The binder covered a surface of a DUF3224 domain-containing protein from Planctomycetota that is built mostly from β-strands and the loops beside them. Aromatic and aliphatic side chains lie there among polar and charged ones. The binder was a helical miniprotein of 68 residues. All structures and outcomes described here were predicted by computation, and none was measured.

Target sequence: MRIQCEGWWQQEFLGKQAMEPLSLDFRDGAISGSGRDVVGPFTMTGMIREGSVAIDKQYVGQHSARYLGQFDGEGSMQGTWHIGTMTGPWMIYLRGKNAAGADVADVRIVGE

Starting binder sequence: MTYEEKMEALKKKDPSAEKFDKALKKLRKRKGGKVYTYADMDEVLSAVPPEKRKFIIRVLFNPGANPN

Predicted structure:
């Protein structure tokens, strides 16, 4: 199930940086997708298992960040990103729209 | 290196780094914790010559990068 998402991450003094666009596919506990922010384009690959989220965010041709967190069961995920010893918060909202812009009936099934 | 250490080193090499820092601080106060849009960041980056924008972003937003 591919979902158009909204998200942000925060790094000290740099503020909350939008991830837009952000498109994530959720299948059998696997997370995959791509997006863009001020640093550039990136891919995401990871897992959601029993509410726990682990994502590897790879900036194309650059560094990567580890996103760790929890799915709330109601359409948002949040946690901390990690690059070496640096860390900060992140948030991703599953807006429930498919590629045609129609609402997805129930984003809660993402965690199943 | 922390943001402050990187910014101090960048300012020694290029005065436009200070303009970026000041613009970012003004934006942070104005936004009050809200998410920055692309337009917000474009405004901040406009304080920096176009040819230096990628470098500043890579140094400041990549914890492993070195301003030298």
């Amino acid at each position: 199930m591919r979902i158009q998402c909204e998200g942000w991450w925060q790094q000290e003094f740099l503020g909350k940086q939008a991830m837009e666009p952000l498109s994530l596919d959720f299948r059998d506990g696997a997370i995959s997708g791509s997006g863009r922010d001020v640093v550039g384009p990136f891919t995401m690959t990871g897992m959601i298992r029993e509410g726990s989220v682990a994502i590897d965010k790879q900036y194309v041709g650059q560094h990567s960040a580890r996103y760790l967190g929890q799915f709330d069961g109601e359409g948002s995920m949040q946690g901390t990103w990690h690059i070496g010893t640096m860390t900060g918060p992140w948030m991703i909202y599953l807006r429930g729209k498919n590629a045609a812009g129609a609402d997805v009936a129930d984003v809660r099934i993402v965690g199943e | 290196m922390t943001y402050e250490e990187k910014m101090e080193a960048l300012k020694k090499k290029d005065p436009s780094a200070e303009k970026f820092d000041k613009a970012l601080k003004k934006l942070r106060k104005r936004k009050g914790g809200k998410v920055y849009t692309y337009a917000d960041m474009d405004e901040v980056l406009s304080a920096v010559p176009p040819e230096k924008r990628k470098f500043i972003i890579r140094v400041l937003f990549n914890p492993g990068a070195n301003p030298n």

In the starting model, the binder's first two helices lay against target Phe13 and Leu14, and the loop that followed ran along the strand around target Lys16. The third and fourth helices reached target Gln17, Glu20, Val38 and Val39, and the tail met target Ile83 and Met86. Each variant made one change to the binder and was compared with the running best, initially the starting design.

Arg58Trp, in the fourth helix, made no real difference in the prediction. The arginine had rested against target Gln62, which the tryptophan only grazed. That contact seemed to matter little, and the starting design remained the running best.

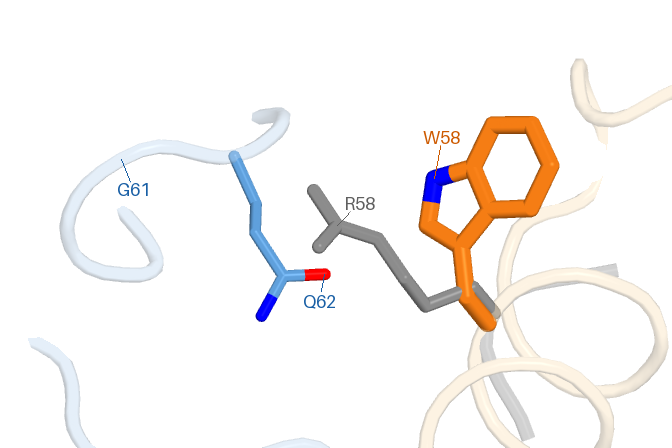
Arg58Trp near target Gly61 and Gln62, with the old side chain in gray, the new one in orange and target residues in blue, as in all close-ups. Throughout, dashed lines are the polar contacts of just the one model drawn; the description keeps to bonds found in a majority of the models.

Arg28Glu, in the second helix, underperformed badly in silico. The arginine had lain against target Phe13, but the glutamate variant could not be placed on the target with confidence. An aromatic face generally suits a positive neighbor better than a negative one, so the charge reversal may have been responsible.

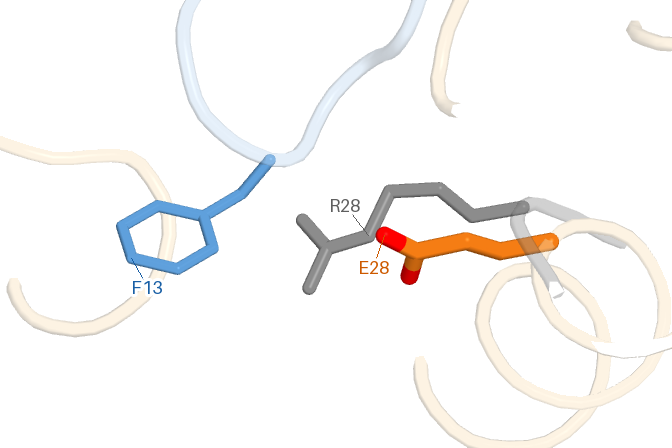
Arg28Glu near target Phe13, with the variant laid onto the earlier design's pose.

Tyr38Ser, in the third helix, came out ahead in the prediction. The tyrosine had leaned on target Glu20 and Asp37 and hydrogen-bonded to the backbone of target Glu20 and Arg36. Serine concentrated on Glu20, touching it and hydrogen-bonding through both backbone and side chain. Binder Tyr36 also gained a backbone-to-backbone hydrogen bond with target Ala18, while binder Arg58 left target Gln62. The smaller residue plausibly let the binder's loop pair more fully with the target strand. This variant became the running best.

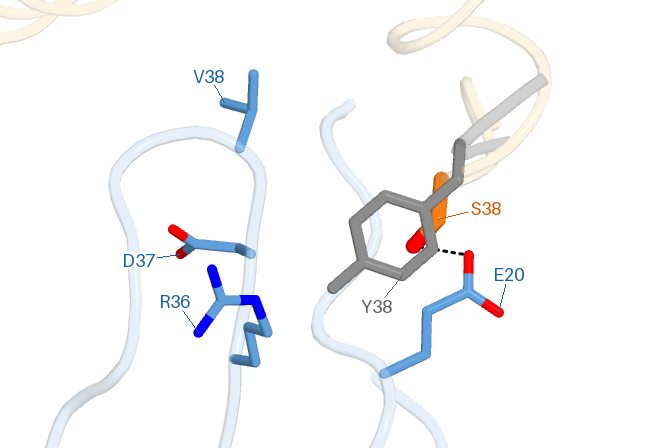
Tyr38Ser beside target Glu20, Arg36, Asp37 and Val38.

With Arg28Pro, the design fell far behind in the prediction. Proline made no lasting contact in place of arginine's with target Phe13. Binder Leu24 also lost target Leu14, and binder Tyr36 no longer rested on target Lys16. Proline lacks the amide hydrogen that a helix needs, and a distorted second helix could explain these wider losses.

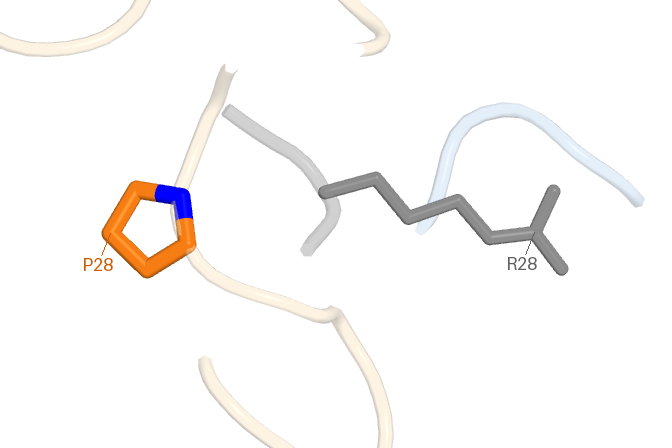
Arg28Pro, with the old binder laid onto the new pose and no target residue near enough to draw.

Phe61Leu, in the fourth helix, underperformed the running best in silico. The ring had nestled among target Trp9, Leu14, Gln17, Val38 and Val39, whereas leucine no longer reached Gln17 or Val38. Binder Ile57 and Asn62 lost their packing on target Val38 and His63, respectively, although binder Tyr36 gained target Leu14. Leucine was probably too small to fill this largely hydrophobic pocket.

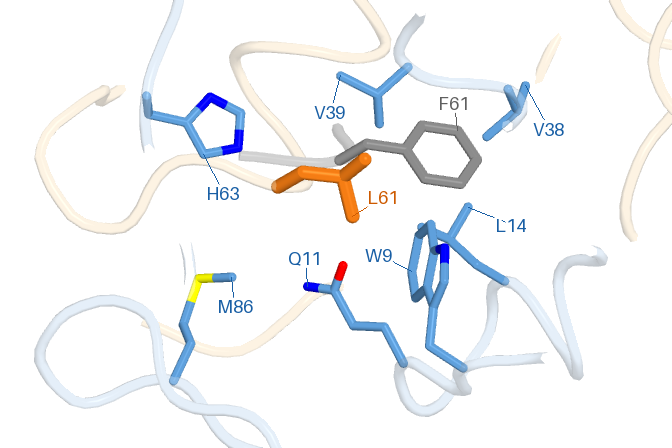
Phe61Leu among target Trp9, Gln11, Leu14, Val38, Val39, His63 and Met86.

Pro63Asp, in the tail, finished about level with the running best. In that design the proline touched target Trp81, Ile83 and Met86, and aspartate kept only Met86. Binder Ile57 lost target Val38, but binder Lys25 reached target Phe13 and the backbone of binder Phe61 hydrogen-bonded to target Gln11. The gains may have offset the losses, and the proline was kept.

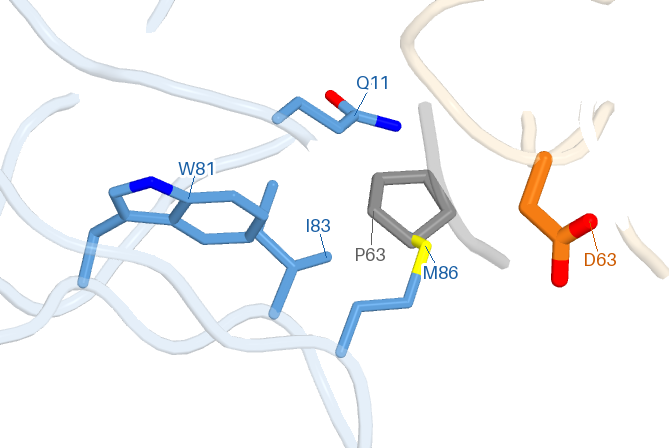
Pro63Asp near target Gln11, Trp81, Ile83 and Met86.

Leu24Val, in the second helix, came out far behind in the prediction. Leucine had sat against target Leu14, while the shorter valine merely brushed target Phe13 and Leu14. Binder Ser38 also lost its hydrogen bonds to target Glu20. The position appeared to need leucine's reach, and valine's poorer fit to a helix may have added to the cost.

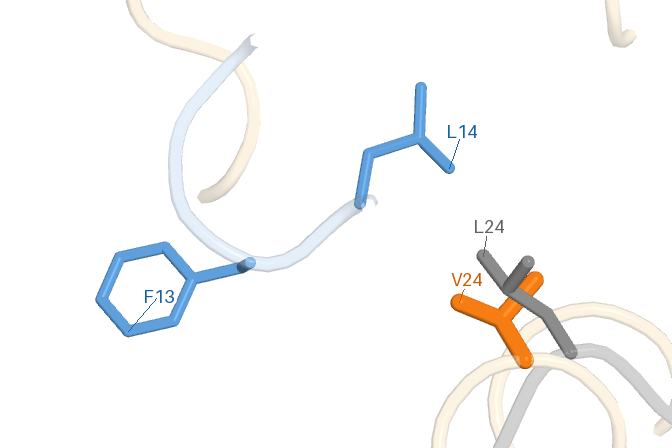
Leu24Val opposite target Phe13 and Leu14.

Arg28Ala left the predicted standing essentially unchanged and was not carried forward. Alanine gave up the contact with target Phe13 and formed no other steady one. The arginine's contact thus seemed dispensable, which suggested that glutamate and proline had done harm of their own, perhaps through charge and backbone strain, respectively.

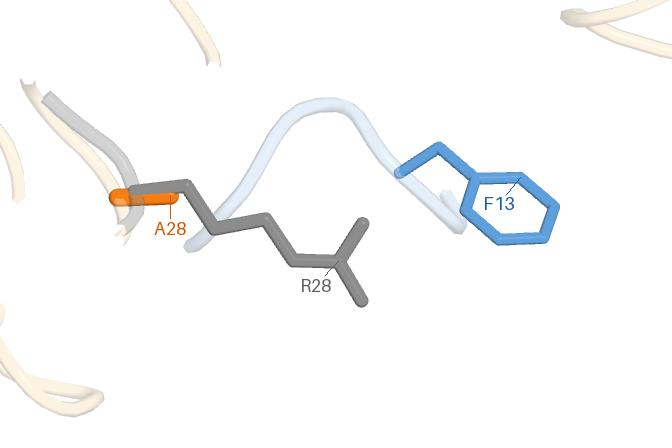
Arg28Ala near target Phe13.

Leu60Thr, in the fourth helix, performed much like the running best in silico. Both residues hydrogen-bonded to target Gln11 through their backbone, an interaction that needs no particular side chain. Binder Ile57 lost target Val38 at no evident cost. The leucine stayed.

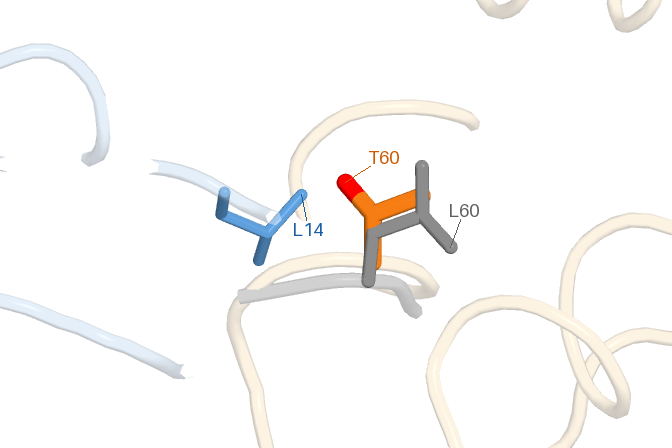
Leu60Thr near target Leu14.

Val35Ile, in the loop along the target strand, came out neither ahead nor behind. Like valine, isoleucine lay against target Trp8, Lys16 and Ala18. Both are β-branched and favor an extended backbone, and the extra carbon was apparently accommodated without benefit. Valine was retained.

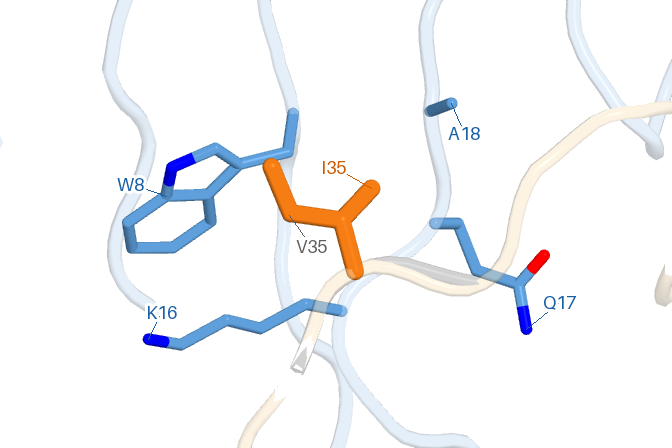
Val35Ile beside target Trp8, Lys16, Gln17 and Ala18.

Met41Tyr, in the third helix, underperformed by a wide margin in silico. Tyrosine kept methionine's contacts with target Gln17 and Val38 and added a hydrogen bond to Gln17, and binder Tyr36 gained target Leu14. However, binder Phe61 lost Gln17, and binder Ser38 lost its side-chain hydrogen bond to target Glu20. The rigid ring may have crowded a space into which methionine could flex.

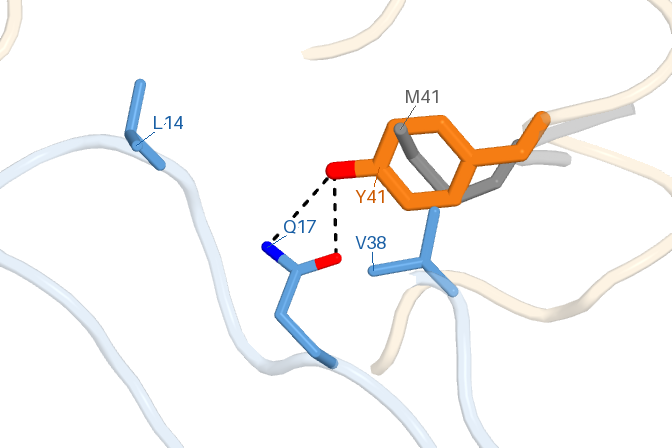
Met41Tyr among target Leu14, Gln17 and Val38.

The prediction put Met41Ser far behind the running best. Methionine had spanned target Gln17 and Val38, and with serine no reliable bound arrangement emerged. So short and polar a side chain probably left a gap in the interface.

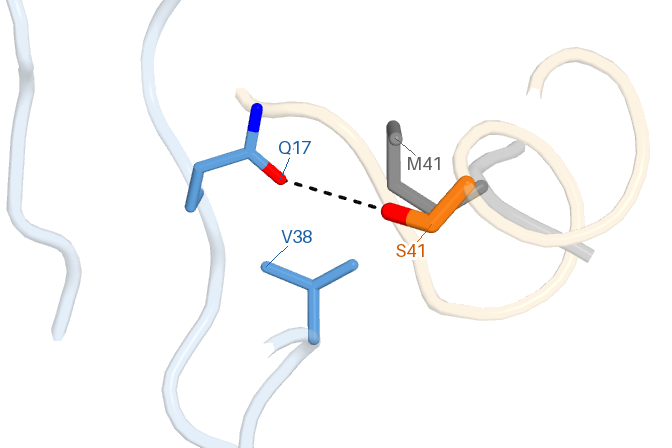
Met41Ser near target Gln17 and Val38.

Val35Trp heavily underperformed in silico. Tryptophan kept valine's contacts with target Trp8 and Lys16, lost Ala18, and spread onto target Glu6, Gly7 and Tyr93. The binder shifted on the target, suggesting that the ring found room only by displacing it.

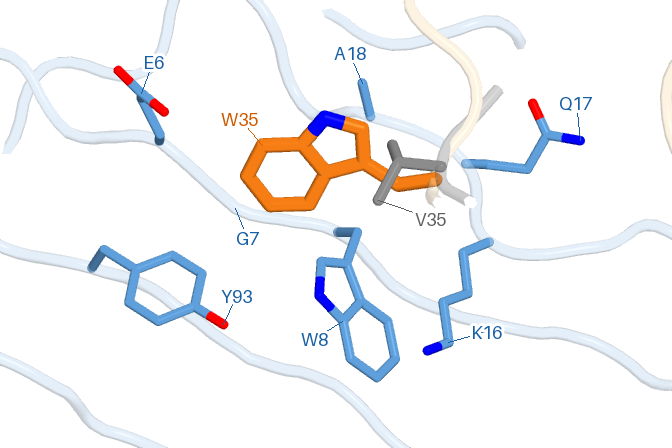
Val35Trp among target Glu6, Gly7, Trp8, Lys16, Gln17, Ala18 and Tyr93.

Met7Leu, in the first helix, outperformed the running best in silico. Neither residue touched the target consistently, so the contacts did not explain the gain, although better packing within the binder was one possibility. The change was carried forward alongside Tyr38Ser.

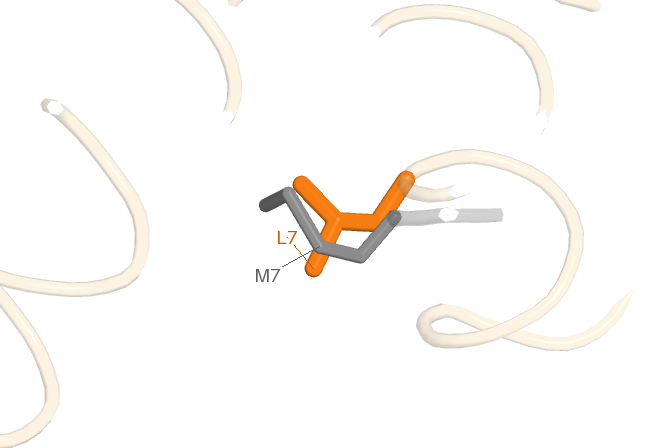
Met7Leu, with no target residue near enough to draw.

For Met41Gln, the predicted outcome was far behind the running best. Glutamine still touched target Val38, but it exchanged methionine's packing on target Gln17 for a hydrogen bond. Binder Tyr36 gained target Leu14 and Gln17, and the backbone of binder Leu60 hydrogen-bonded to target Gln11. Since glutamine is close to methionine in length, its polarity was the likelier problem. Together with the tyrosine and serine variants, this pointed to a need for a flexible, nonpolar side chain of moderate size.

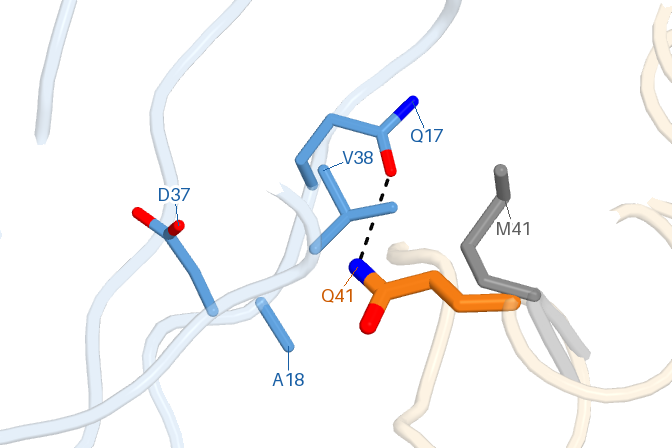
Met41Gln beside target Gln17, Ala18, Asp37 and Val38.

Val35Ala dropped far behind in the prediction. Alanine still touched target Trp8 and Lys16 but fell short of Ala18. Binder Tyr36 stopped packing on Lys16 and binder Ser38 lost its backbone hydrogen bond to target Glu20, although binder Gly33 formed one to Lys16. Without valine's branches, the loop was probably less well seated on the strand.

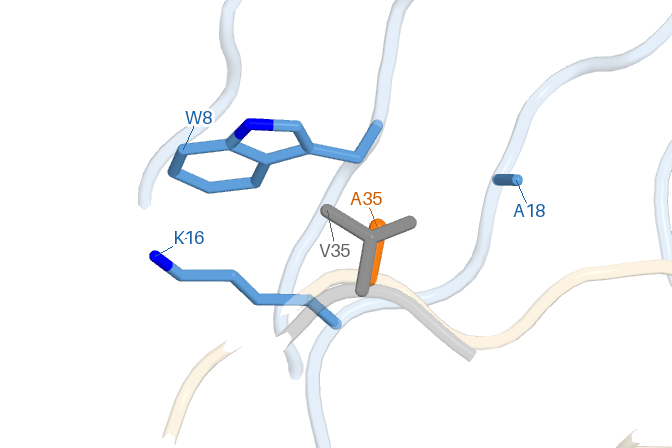
Val35Ala opposite target Trp8, Lys16 and Ala18.

Val35Phe underperformed markedly in silico. The ring kept valine's contacts with target Trp8 and Ala18, but both it and binder Tyr36 lost their packing on target Lys16. A new backbone hydrogen bond from binder Tyr3 to target Glu12 did not compensate. The site seemed to have a narrow size range, with alanine too small and both aromatic residues too large.

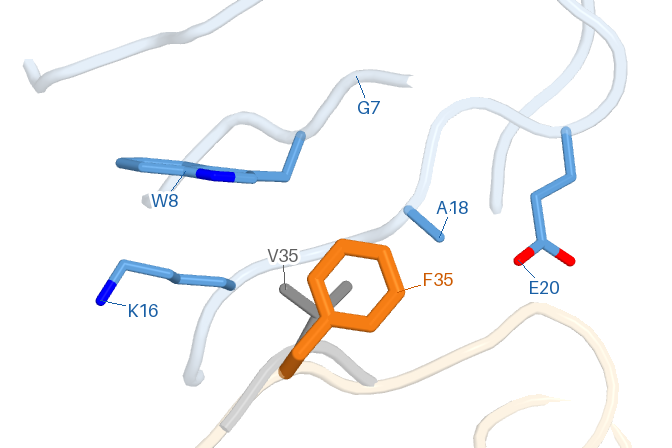
Val35Phe among target Gly7, Trp8, Lys16, Ala18 and Glu20.

Tyr3Ile, in the first helix, came out behind in the prediction. Tyrosine had covered target Phe13 and Leu14, whereas isoleucine kept Phe13 and traded Leu14 for target Gln11 and Met86. Binder Tyr36, Phe61 and Pro63 lost their packing on target Lys16, Gln17 and Trp81, respectively. The broad ring presumably suited this hydrophobic ridge better and helped to seat the rest of the binder.

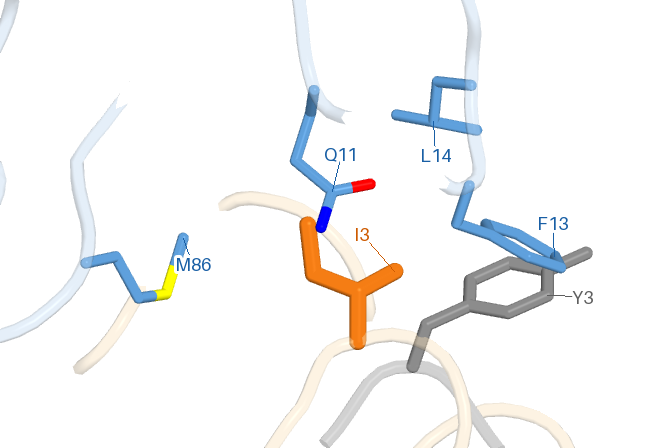
Tyr3Ile near target Gln11, Phe13, Leu14 and Met86.

Gly64Leu, in the tail, outperformed the running best in silico and replaced it. Glycine had made no steady contact, while leucine settled against target Ile83. The new side chain probably extended the hydrophobic cover begun by binder Pro63, and it may also have made the tail less floppy.

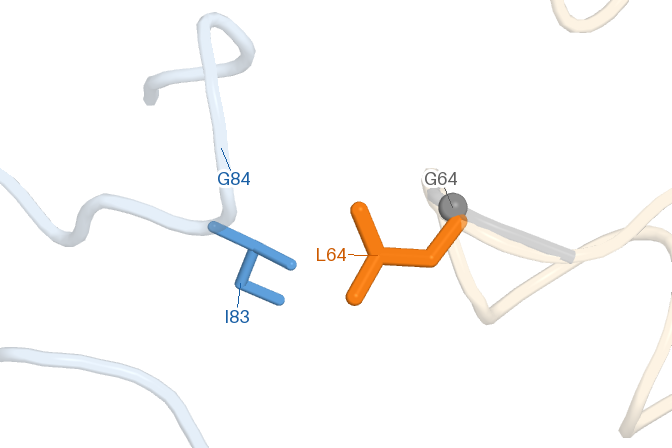
Gly64Leu beside target Ile83 and Gly84.

The best design overall combined Tyr38Ser, Met7Leu and Gly64Leu. It came out far ahead of the starting design in the prediction, and its interface was modelled with confidence.

Final binder sequence: MTYEEKLEALKKKDPSAEKFDKALKKLRKRKGGKVYTSADMDEVLSAVPPEKRKFIIRVLFNPLANPN

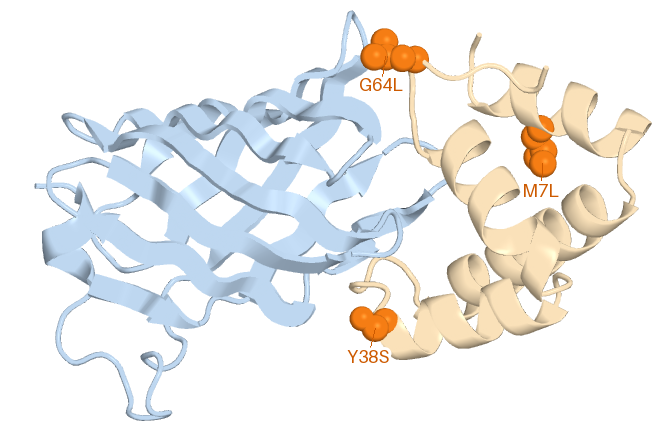
The whole final complex, with the target in pale blue, the binder in pale orange and side chains that differ from the start as orange spheres.

The predictions favored a binder that pairs its backbone with the target strand and surrounds that pairing with closely fitted nonpolar side chains. Binder Tyr36 supplied the backbone hydrogen bonds to target Lys16 and Ala18. Flanking it, position 35 did best with valine or isoleucine against target Trp8, Lys16 and Ala18, and position 38 with a small serine hydrogen-bonded to target Glu20. The hydrophobic contacts favored methionine at binder position 41 against target Gln17 and Val38, phenylalanine at 61 in the pocket beside target Trp9, tyrosine at 3 over target Phe13 and Leu14, and leucine at 24 against Leu14. Leucine was also preferred at 64, on target Ile83, and at 7, away from the target. Binder positions 58, 60 and 63 tolerated the one change tried at each.

The predictions disfavored alanine or aromatic rings at binder position 35, polar or bulky replacements at 41, and smaller side chains at 3, 24 and 61. Position 28 accepted alanine but neither glutamate nor proline. An added hydrogen bond to target Gln17 did not make up for replacing the methionine, so at that site the models appeared to value nonpolar fit above extra polar contacts.